Mutations in an antibody Fv directed at an HPr family protein

The target was an HPr family phosphocarrier protein from Paenibacillus.

Target sequence: MEKQFTIKNPQGIHARPAGAIMKKATEYANAQIMLEFNGRKVSAKSITGVLTLGMKAGDIITVSAEGDQAAEAIDAVGAVLETVLD

Starting Fv, numbered sequentially along each chain: VH: EVKLEESGGGLVQPGGSMKLSCVASGFPVVFWGMNWVRQSPEKGLDWVAEIEDFLRPGVTHYAESVKGRFTISRDDSKNSVYLQMNNLRPEDTGIYYCTPELRFNGYWGQGTLVTVSA VL: DVVMTQTPLSLPVSLGDQASISCRSSQSLLDSDGKNYLHWFLQKPGQSPKLLIYKASNRASGVPERFSGSGSGTDFTLKISRVEAEDLGVYFCSQDLEYPYTFGGGTKLEIK

In silico complex, binder last:
């Protein structure tokens, strides 16, 4: 399962929004949640992975998940990606 | 591997002070609210204090029984959490655990024993 | 303060039996996000507590499927479908919806 989301944070995804993304993803203990951008795919539960994607305002990110509550996990993580958090 | 290690407990007289430390490894504490919870035979599990995560820096909460006497703090550069305990009372006796948010992976340290006795 | 009341206080069982533990809260633990902020922990003898179930019904990572949580609002249940020796210990419910965070008094699961 996957959906696309647009980064709304004007300064992109730096440590604070990256931490919020990782923390939300961690609420889904039995789901594997991945972020994909520019041909790179990383775990949403990895703060280092999230930071290395280099996501900026307006970028379109693919969120995918497998496992328990996959659809809910995608929507929840996607909502954080589209939240302005500075 | 996630680990939490509490230290600094021991025997102290009523009215005394003590500082507990908790060092975490395997996860960066900065992203999590961190708690002290104590356990005694008489009171069971008893939440003591919380310091909130990086989204609400400096925000702390205390059980009524410890307000004004205990101070929770964090040093994210050392991946550590602290509990300064002043004006200790016999009812503060127990095993003190450091734990992230109650719903996060459920990791608790092994605890450090605080005994407040004359 | 939200009072958490567990029953029974002691639950003797034979290996392979089903076990059921109740936790009632003095206030609803259902938040506006549709989630119940009620968690279950197991403390084995000589160990610190470990999370079993979070938000009423979600198993923590590595928790066997024989553990299940249910309930909403003020009335929650932990079930163990087939008790094993490693399940012995004290089970606690807890809430983190409102300060102060509070715990149930515990239920001791013991083999008979």
């Amino acid at each position: 399962m996957e959906k696309q989301f647009t980064i709304k944070n004007p300064q992109g995804i730096h440590a604070r929004p990256a931490g919020a993304i990782m923390k939300k993803a961690t609420e889904y203990a039995n789901a594997q949640i991945m972020l994909e951008f520019n041909g790179r795919k990383v775990s949403a539960k990895s703060i280092t992975g999230v930071l290395t994607l280099g996501m900026k305002a307006g970028d379109i990110i693919t969120v995918s998940a497998e496992g328990d509550q996959a659809a809910e996990a995608i929507d929840a993580v996607g909502a954080v990606l589209e939240t302005v958090l500075d | 591997e996630v680990k939490l290690e509490e230290s600094g407990g021991g025997l102290v007289q009523p009215g005394g002070s003590m500082k507990l430390s908790c060092v975490a490894s395997g996860f960066p504490v900065v992203f999590w609210g961190m708690n002290w919870v104590r356990q005694s035979p008489e009171k069971g599990l008893d939440w003591v204090a919380e310091i909130e995560d990086f989204l609400r820096p400096g925000v702390t909460h205390y059980a009524e029984s410890v307000k004004g006497r205990f101070t929770i703090s964090r040093d994210d550069s050392k991946n550590s959490v602290y509990l300064q305990m002043n004006n200790l009372r016999p009812e503060d006796t127990g095993i003190y655990y450091c734990t992230p948010e109650l719903r996060f992976n459920g990791y608790w340290g092994q605890g450090t024993l605080v005994t407040v006795s004359a | 303060d939200v009072v958490m009341t567990q029953t029974p206080l002691s639950l003797p069982v034979s290996l392979g039996d089903q076990a059921s533990i109740s936790c009632r809260s003095s206030q609803s633990l259902l938040d506006s996000d549709g989630k119940n902020y009620l968690h279950w922990f197991l403390q084995k003898p000589g160990q610190s507590p470990k999370l079993l179930i979070y938000k009423a019904s979600n198993r923590a990572s590595g928790v066997p499927e024989r553990f299940s949580g249910s309930g909403s609002g003020t009335d929650f249940t932990l079930k163990i479908s087939r008790v094993e020796a490693e399940d012995l210990g004290v089970y606690f419910c807890s809430q983190d919806l409102e300060y102060p965070y509070t715990f149930g008094g515990g239920t001791k699961l013991e083999i008979k």

All structures and effects on binding described here were computed predictions, presumably reasonable estimates but not measurements.

The first mutant combined D to Y at VH position 53, F to Y at VH 54 and Y to R at VL 54, and recognition of the target was predicted to deteriorate sharply. In the starting design, VH D53 formed a salt bridge with target K23, VH F54 lay against target R16 and G19, and VL Y54 hydrogen-bonded to the backbone of target E27 and A29. The mutant could not be placed reliably, and the loss could not be assigned to any one mutation.

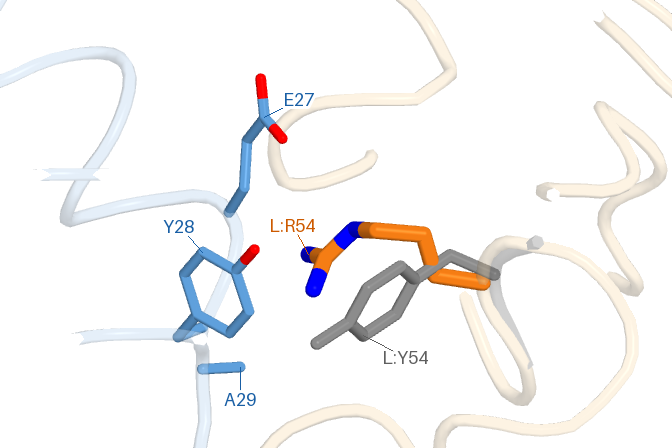
Y to R at VL 54, overlaid on the earlier pose, with the old side chain gray, the new one orange and target E27, Y28 and A29 blue. These views use one predicted model apiece and draw its polar contacts as dashes; the discussion ignores those that don't recur across predictions.

In the starting binder, E to Q at VL position 98 did not appreciably alter predicted binding. Neither side chain made a lasting contact with the target, which probably explained why removing the charge mattered little. The starting design remained the running best.

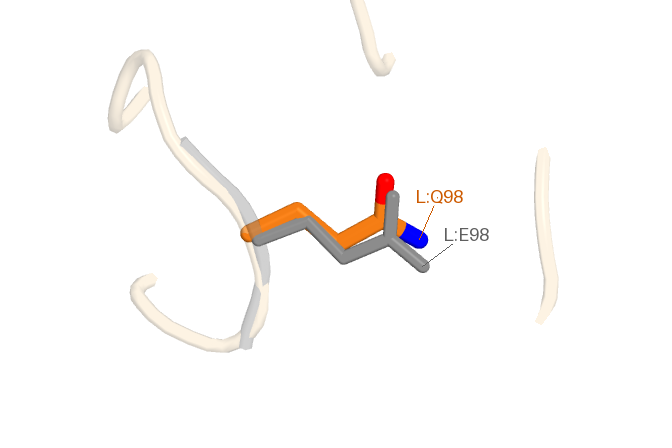
E to Q at VL 98, with no target residue near enough to draw.

Carrying R to K at VH position 56, R to F at VH 103 and Y to H at VL 99, the binder was improved in predicted binding and became the running best. VH R103 had made no stable contact, whereas F103 rested against target T26 and E27. VL K35 also gained a hydrogen bond to target Y28. Because the other two positions stayed out of contact, an aromatic ring covering the helix surface was the likeliest explanation, although that mutation was not tested alone.

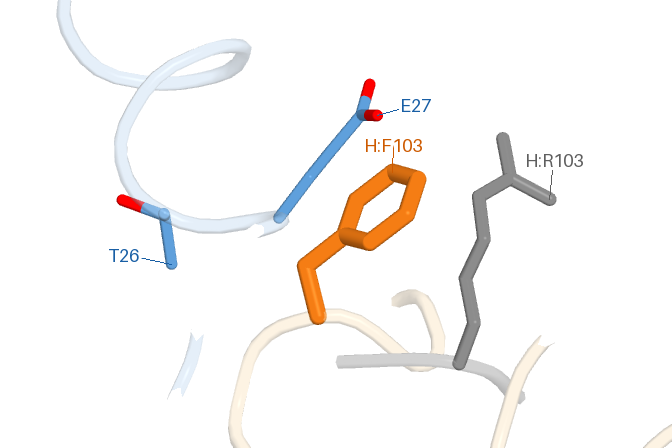
R to F at VH 103 beside target T26 and E27, with the old binder overlaid on the new pose.

With L to I at VH position 55, F to L at VH 103, K to R at VL 35 and S to R at VL 61, recognition was expected to deteriorate. VH L103 lost the contacts of the ring. VL R35 kept a salt bridge to target E27, but lost the lysine's links to target E72 and Y28 and approached the like-charged target K24. These changes apparently outweighed a new backbone hydrogen bond between VH I55 and target R16. VL 61 only grazed the target in either form.

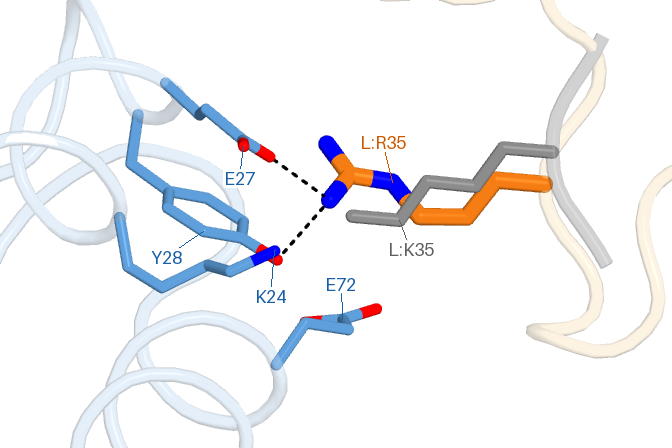
K to R at VL 35, with target K24, E27, Y28 and E72.

In the running best, W to F at VH position 32, F to S at VH 103 and K to N at VL 35 reduced modelled binding. The smaller ring at VH 32 still met target M22 and K23 but no longer reached T26. VH S103 and VL N35 fell out of contact, and VL Y54 stopped packing against target A29. Shorter side chains and the lost salt bridges of VL K35 may all have contributed.

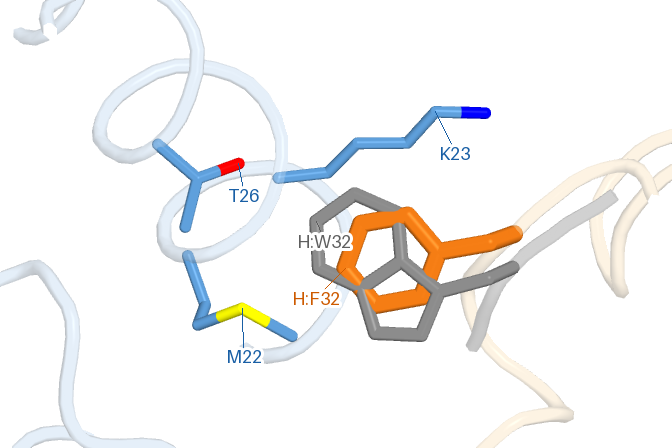
W to F at VH 32, with target M22, K23 and T26.

Carrying only Y to W at VL position 54, the binder was severely impaired in predicted binding. This framework tyrosine had both packed against target E27 and A29 and hydrogen-bonded to their backbone, while the tryptophan mutant gave no dependable complex. Tryptophan is bulkier and lacks the hydroxyl, so aromatic character alone seemed insufficient here.

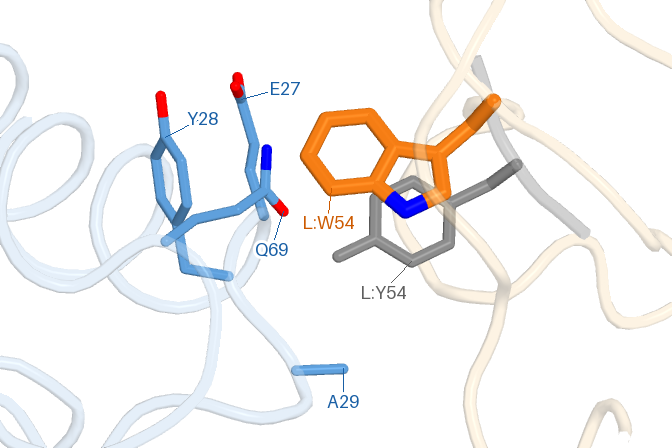
Y to W at VL 54, with target E27, Y28, A29 and Q69.

When K to R at VH position 56, F to P at VH 103, N to R at VH 105 and H to Y at VL 99 were made together, recognition was predicted to worsen. VH P103 touched target T26 but not E27, and VL Y54 lost both its hydrogen bond and its packing with target A29. The other mutated positions had no persistent contacts before or after. Proline offers less surface than phenylalanine and may also have reshaped CDR-H3, but its effect was not isolated.

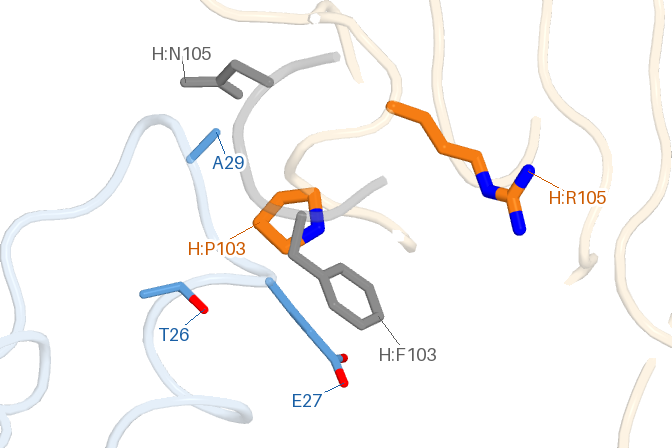
F to P at VH 103 and N to R at VH 105, with target T26, E27 and A29.

In the same running best, E to Y at VH position 101 greatly reduced computed binding. The glutamate had formed a salt bridge with target K23, and no trustworthy binding orientation emerged for the mutant. A large neutral ring presumably could not replace a carboxylate beside that lysine.

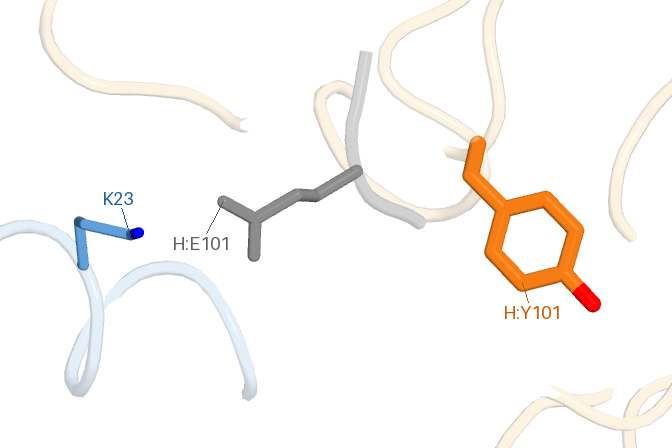
E to Y at VH 101 beside target K23, overlaid on the earlier pose.

Carrying D to N at VH position 53, F to L at VH 54, N to T at VL 58 and A to D at VL 60, the binder was impaired in predicted binding. It also sat differently on the target. VH 53 exchanged its salt bridge with target K23 for a hydrogen bond to E27, and VH 54 moved from target R16 and G19 to E72. VL 58 lost its hydrogen bond to target Q69, while VL D60 paired with target R16. The new contacts apparently did not compensate for those given up.

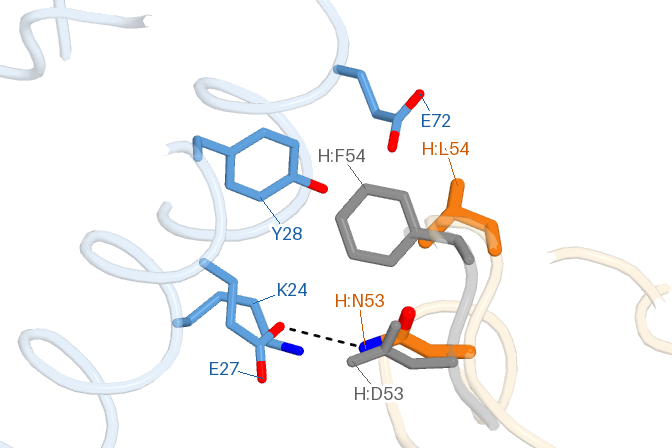
F to L at VH 54 and D to N at VH 53 near target K24, E27, Y28 and E72, with the old binder overlaid on the new pose.

With N to F at VH position 105, recognition was expected to deteriorate greatly. The asparagine had no stable target contact, yet the mutant could not be positioned with confidence. The contacts did not explain this result, although a bulky ring might have disturbed CDR-H3 or its neighbours.

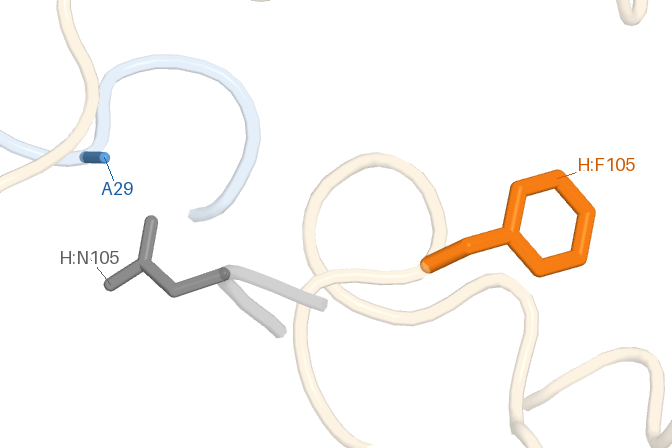
N to F at VH 105 near target A29, overlaid on the earlier pose.

In the running best, P to E at VH position 28, V to L at VH 29, D to T at VL 96 and E to Q at VL 98 boosted predicted binding, and all four were carried forward. None of these positions engaged the target steadily before or after, so any benefit was probably indirect, perhaps through loop shape. The VL 98 mutation had been neutral alone in the starting design, but the contributions here could not be separated.

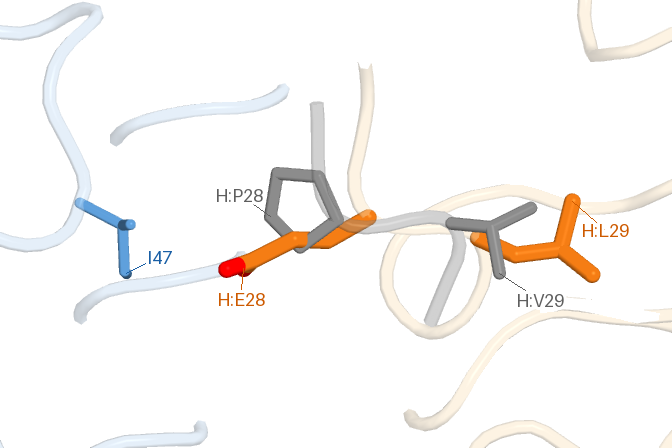
P to E at VH 28 and V to L at VH 29, with target I47.

Carrying V to Y at VH position 30, the binder was improved in modelled binding and became the running best. Neither residue held a contact with the target, leaving the gain without a direct explanation. The tyrosine may have helped position the adjacent VH F31 and W32.

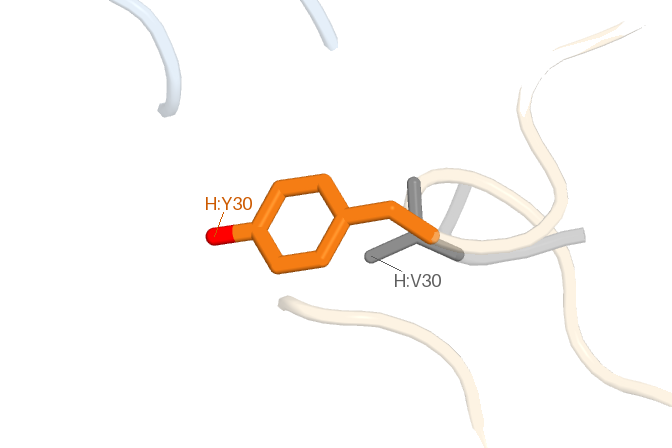
V to Y at VH 30, with no target residue near enough to draw.

When K to N at VL position 35, Y to A at VL 54 and K to H at VL 55 were combined, recognition was predicted to decline steeply. All three positions disengaged. VL 35 lost target Y28 and E72, VL 54 lost target E27 and A29, and VL 55 lost its salt bridge with target E27. This suggested that the two lysines and the tyrosine together anchored VL on an acidic part of the target.

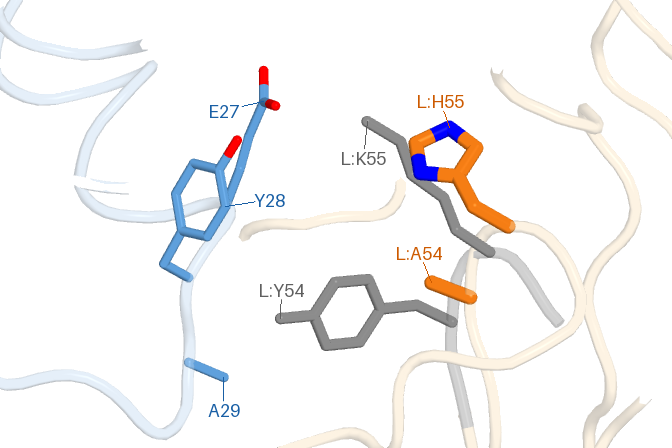
Y to A at VL 54 and K to H at VL 55, with target E27, Y28 and A29.

In the running best, Y to M at VL position 54 reduced predicted binding. Methionine only brushed target E27 and made neither backbone hydrogen bond, and VL K55 came close to the like-charged target K24. A flexible hydrophobic chain thus appeared to be a poor substitute for the ring and its hydroxyl.

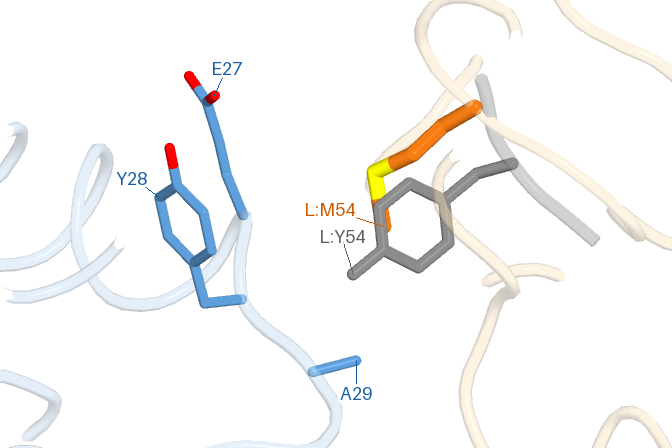
Y to M at VL 54, with target E27, Y28 and A29.

Carrying F to L at VH position 31, D to E at VH 53 and Y to N at VL 54, the binder was greatly impaired in computed binding. VH F31 had lain against target G19, M22 and I47 and made a backbone hydrogen bond to target K23, the salt-bridge partner of VH D53. No reliable complex was obtained for the mutant. Losing VL Y54 was a plausible cause given the single mutants at that position, so the effects of the two conservative VH mutations remained unresolved.

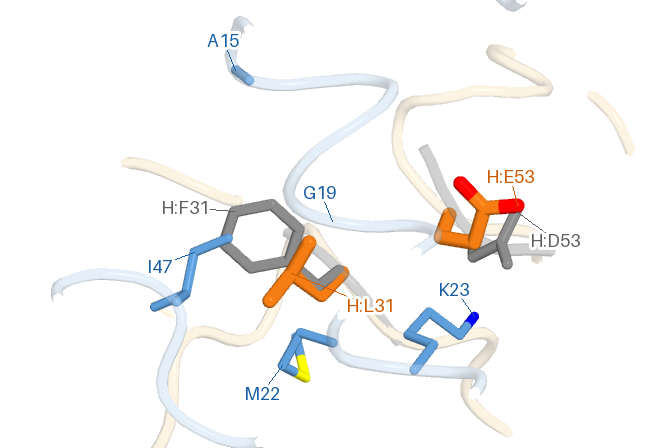
F to L at VH 31 and D to E at VH 53, overlaid on the earlier pose, with target A15, G19, M22, K23 and I47.

The best design overall was the mutant that introduced VH Y30. It also carried VH E28, L29, K56 and F103 and VL T96, Q98 and H99. It was predicted to bind far better than the starting design, with moderate confidence in the modelled interface.

Final sequence: VH: EVKLEESGGGLVQPGGSMKLSCVASGFELYFWGMNWVRQSPEKGLDWVAEIEDFLKPGVTHYAESVKGRFTISRDDSKNSVYLQMNNLRPEDTGIYYCTPELFFNGYWGQGTLVTVSA VL: DVVMTQTPLSLPVSLGDQASISCRSSQSLLDSDGKNYLHWFLQKPGQSPKLLIYKASNRASGVPERFSGSGSGTDFTLKISRVEAEDLGVYFCSQTLQHPYTFGGGTKLEIK

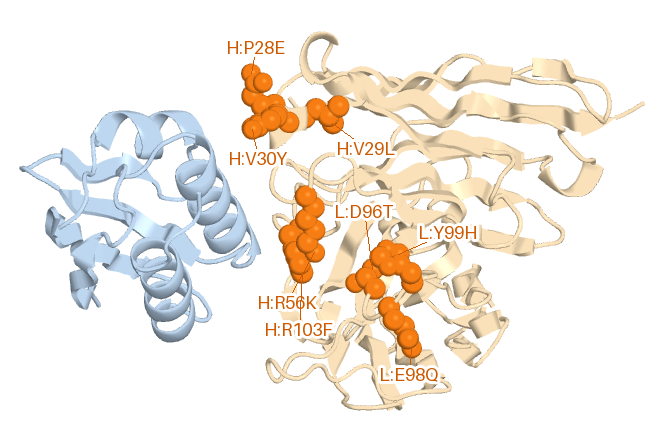
The whole final complex, with the target pale blue, the binder pale orange and the side chains that differ from the start as orange spheres.

Taken together, the predictions favored a binder that covered the target's helical surface from R16 to E27 with aromatic side chains at VH 31, 32, 54 and 103, and met target K23 with the acidic VH D53 and E101. On VL, they favored lysines at 35 and 55 for target E72 and E27, and tyrosine at 54 for the backbone of target E27 and A29. Packing of VH L55 against target L85, and hydrogen bonds from VL N58 and R59 to target Q69 and N30, completed the interface. Among these contacts, only VL Y54 and VH E101 were tested by single mutations. The predictions disfavored replacing either of them or placing phenylalanine at VH 105 and, less certainly, shrinking the aromatic residues or bringing positive charge near target K24. They also favored some changes outside the contact surface, most clearly tyrosine at VH 30, that left this core intact.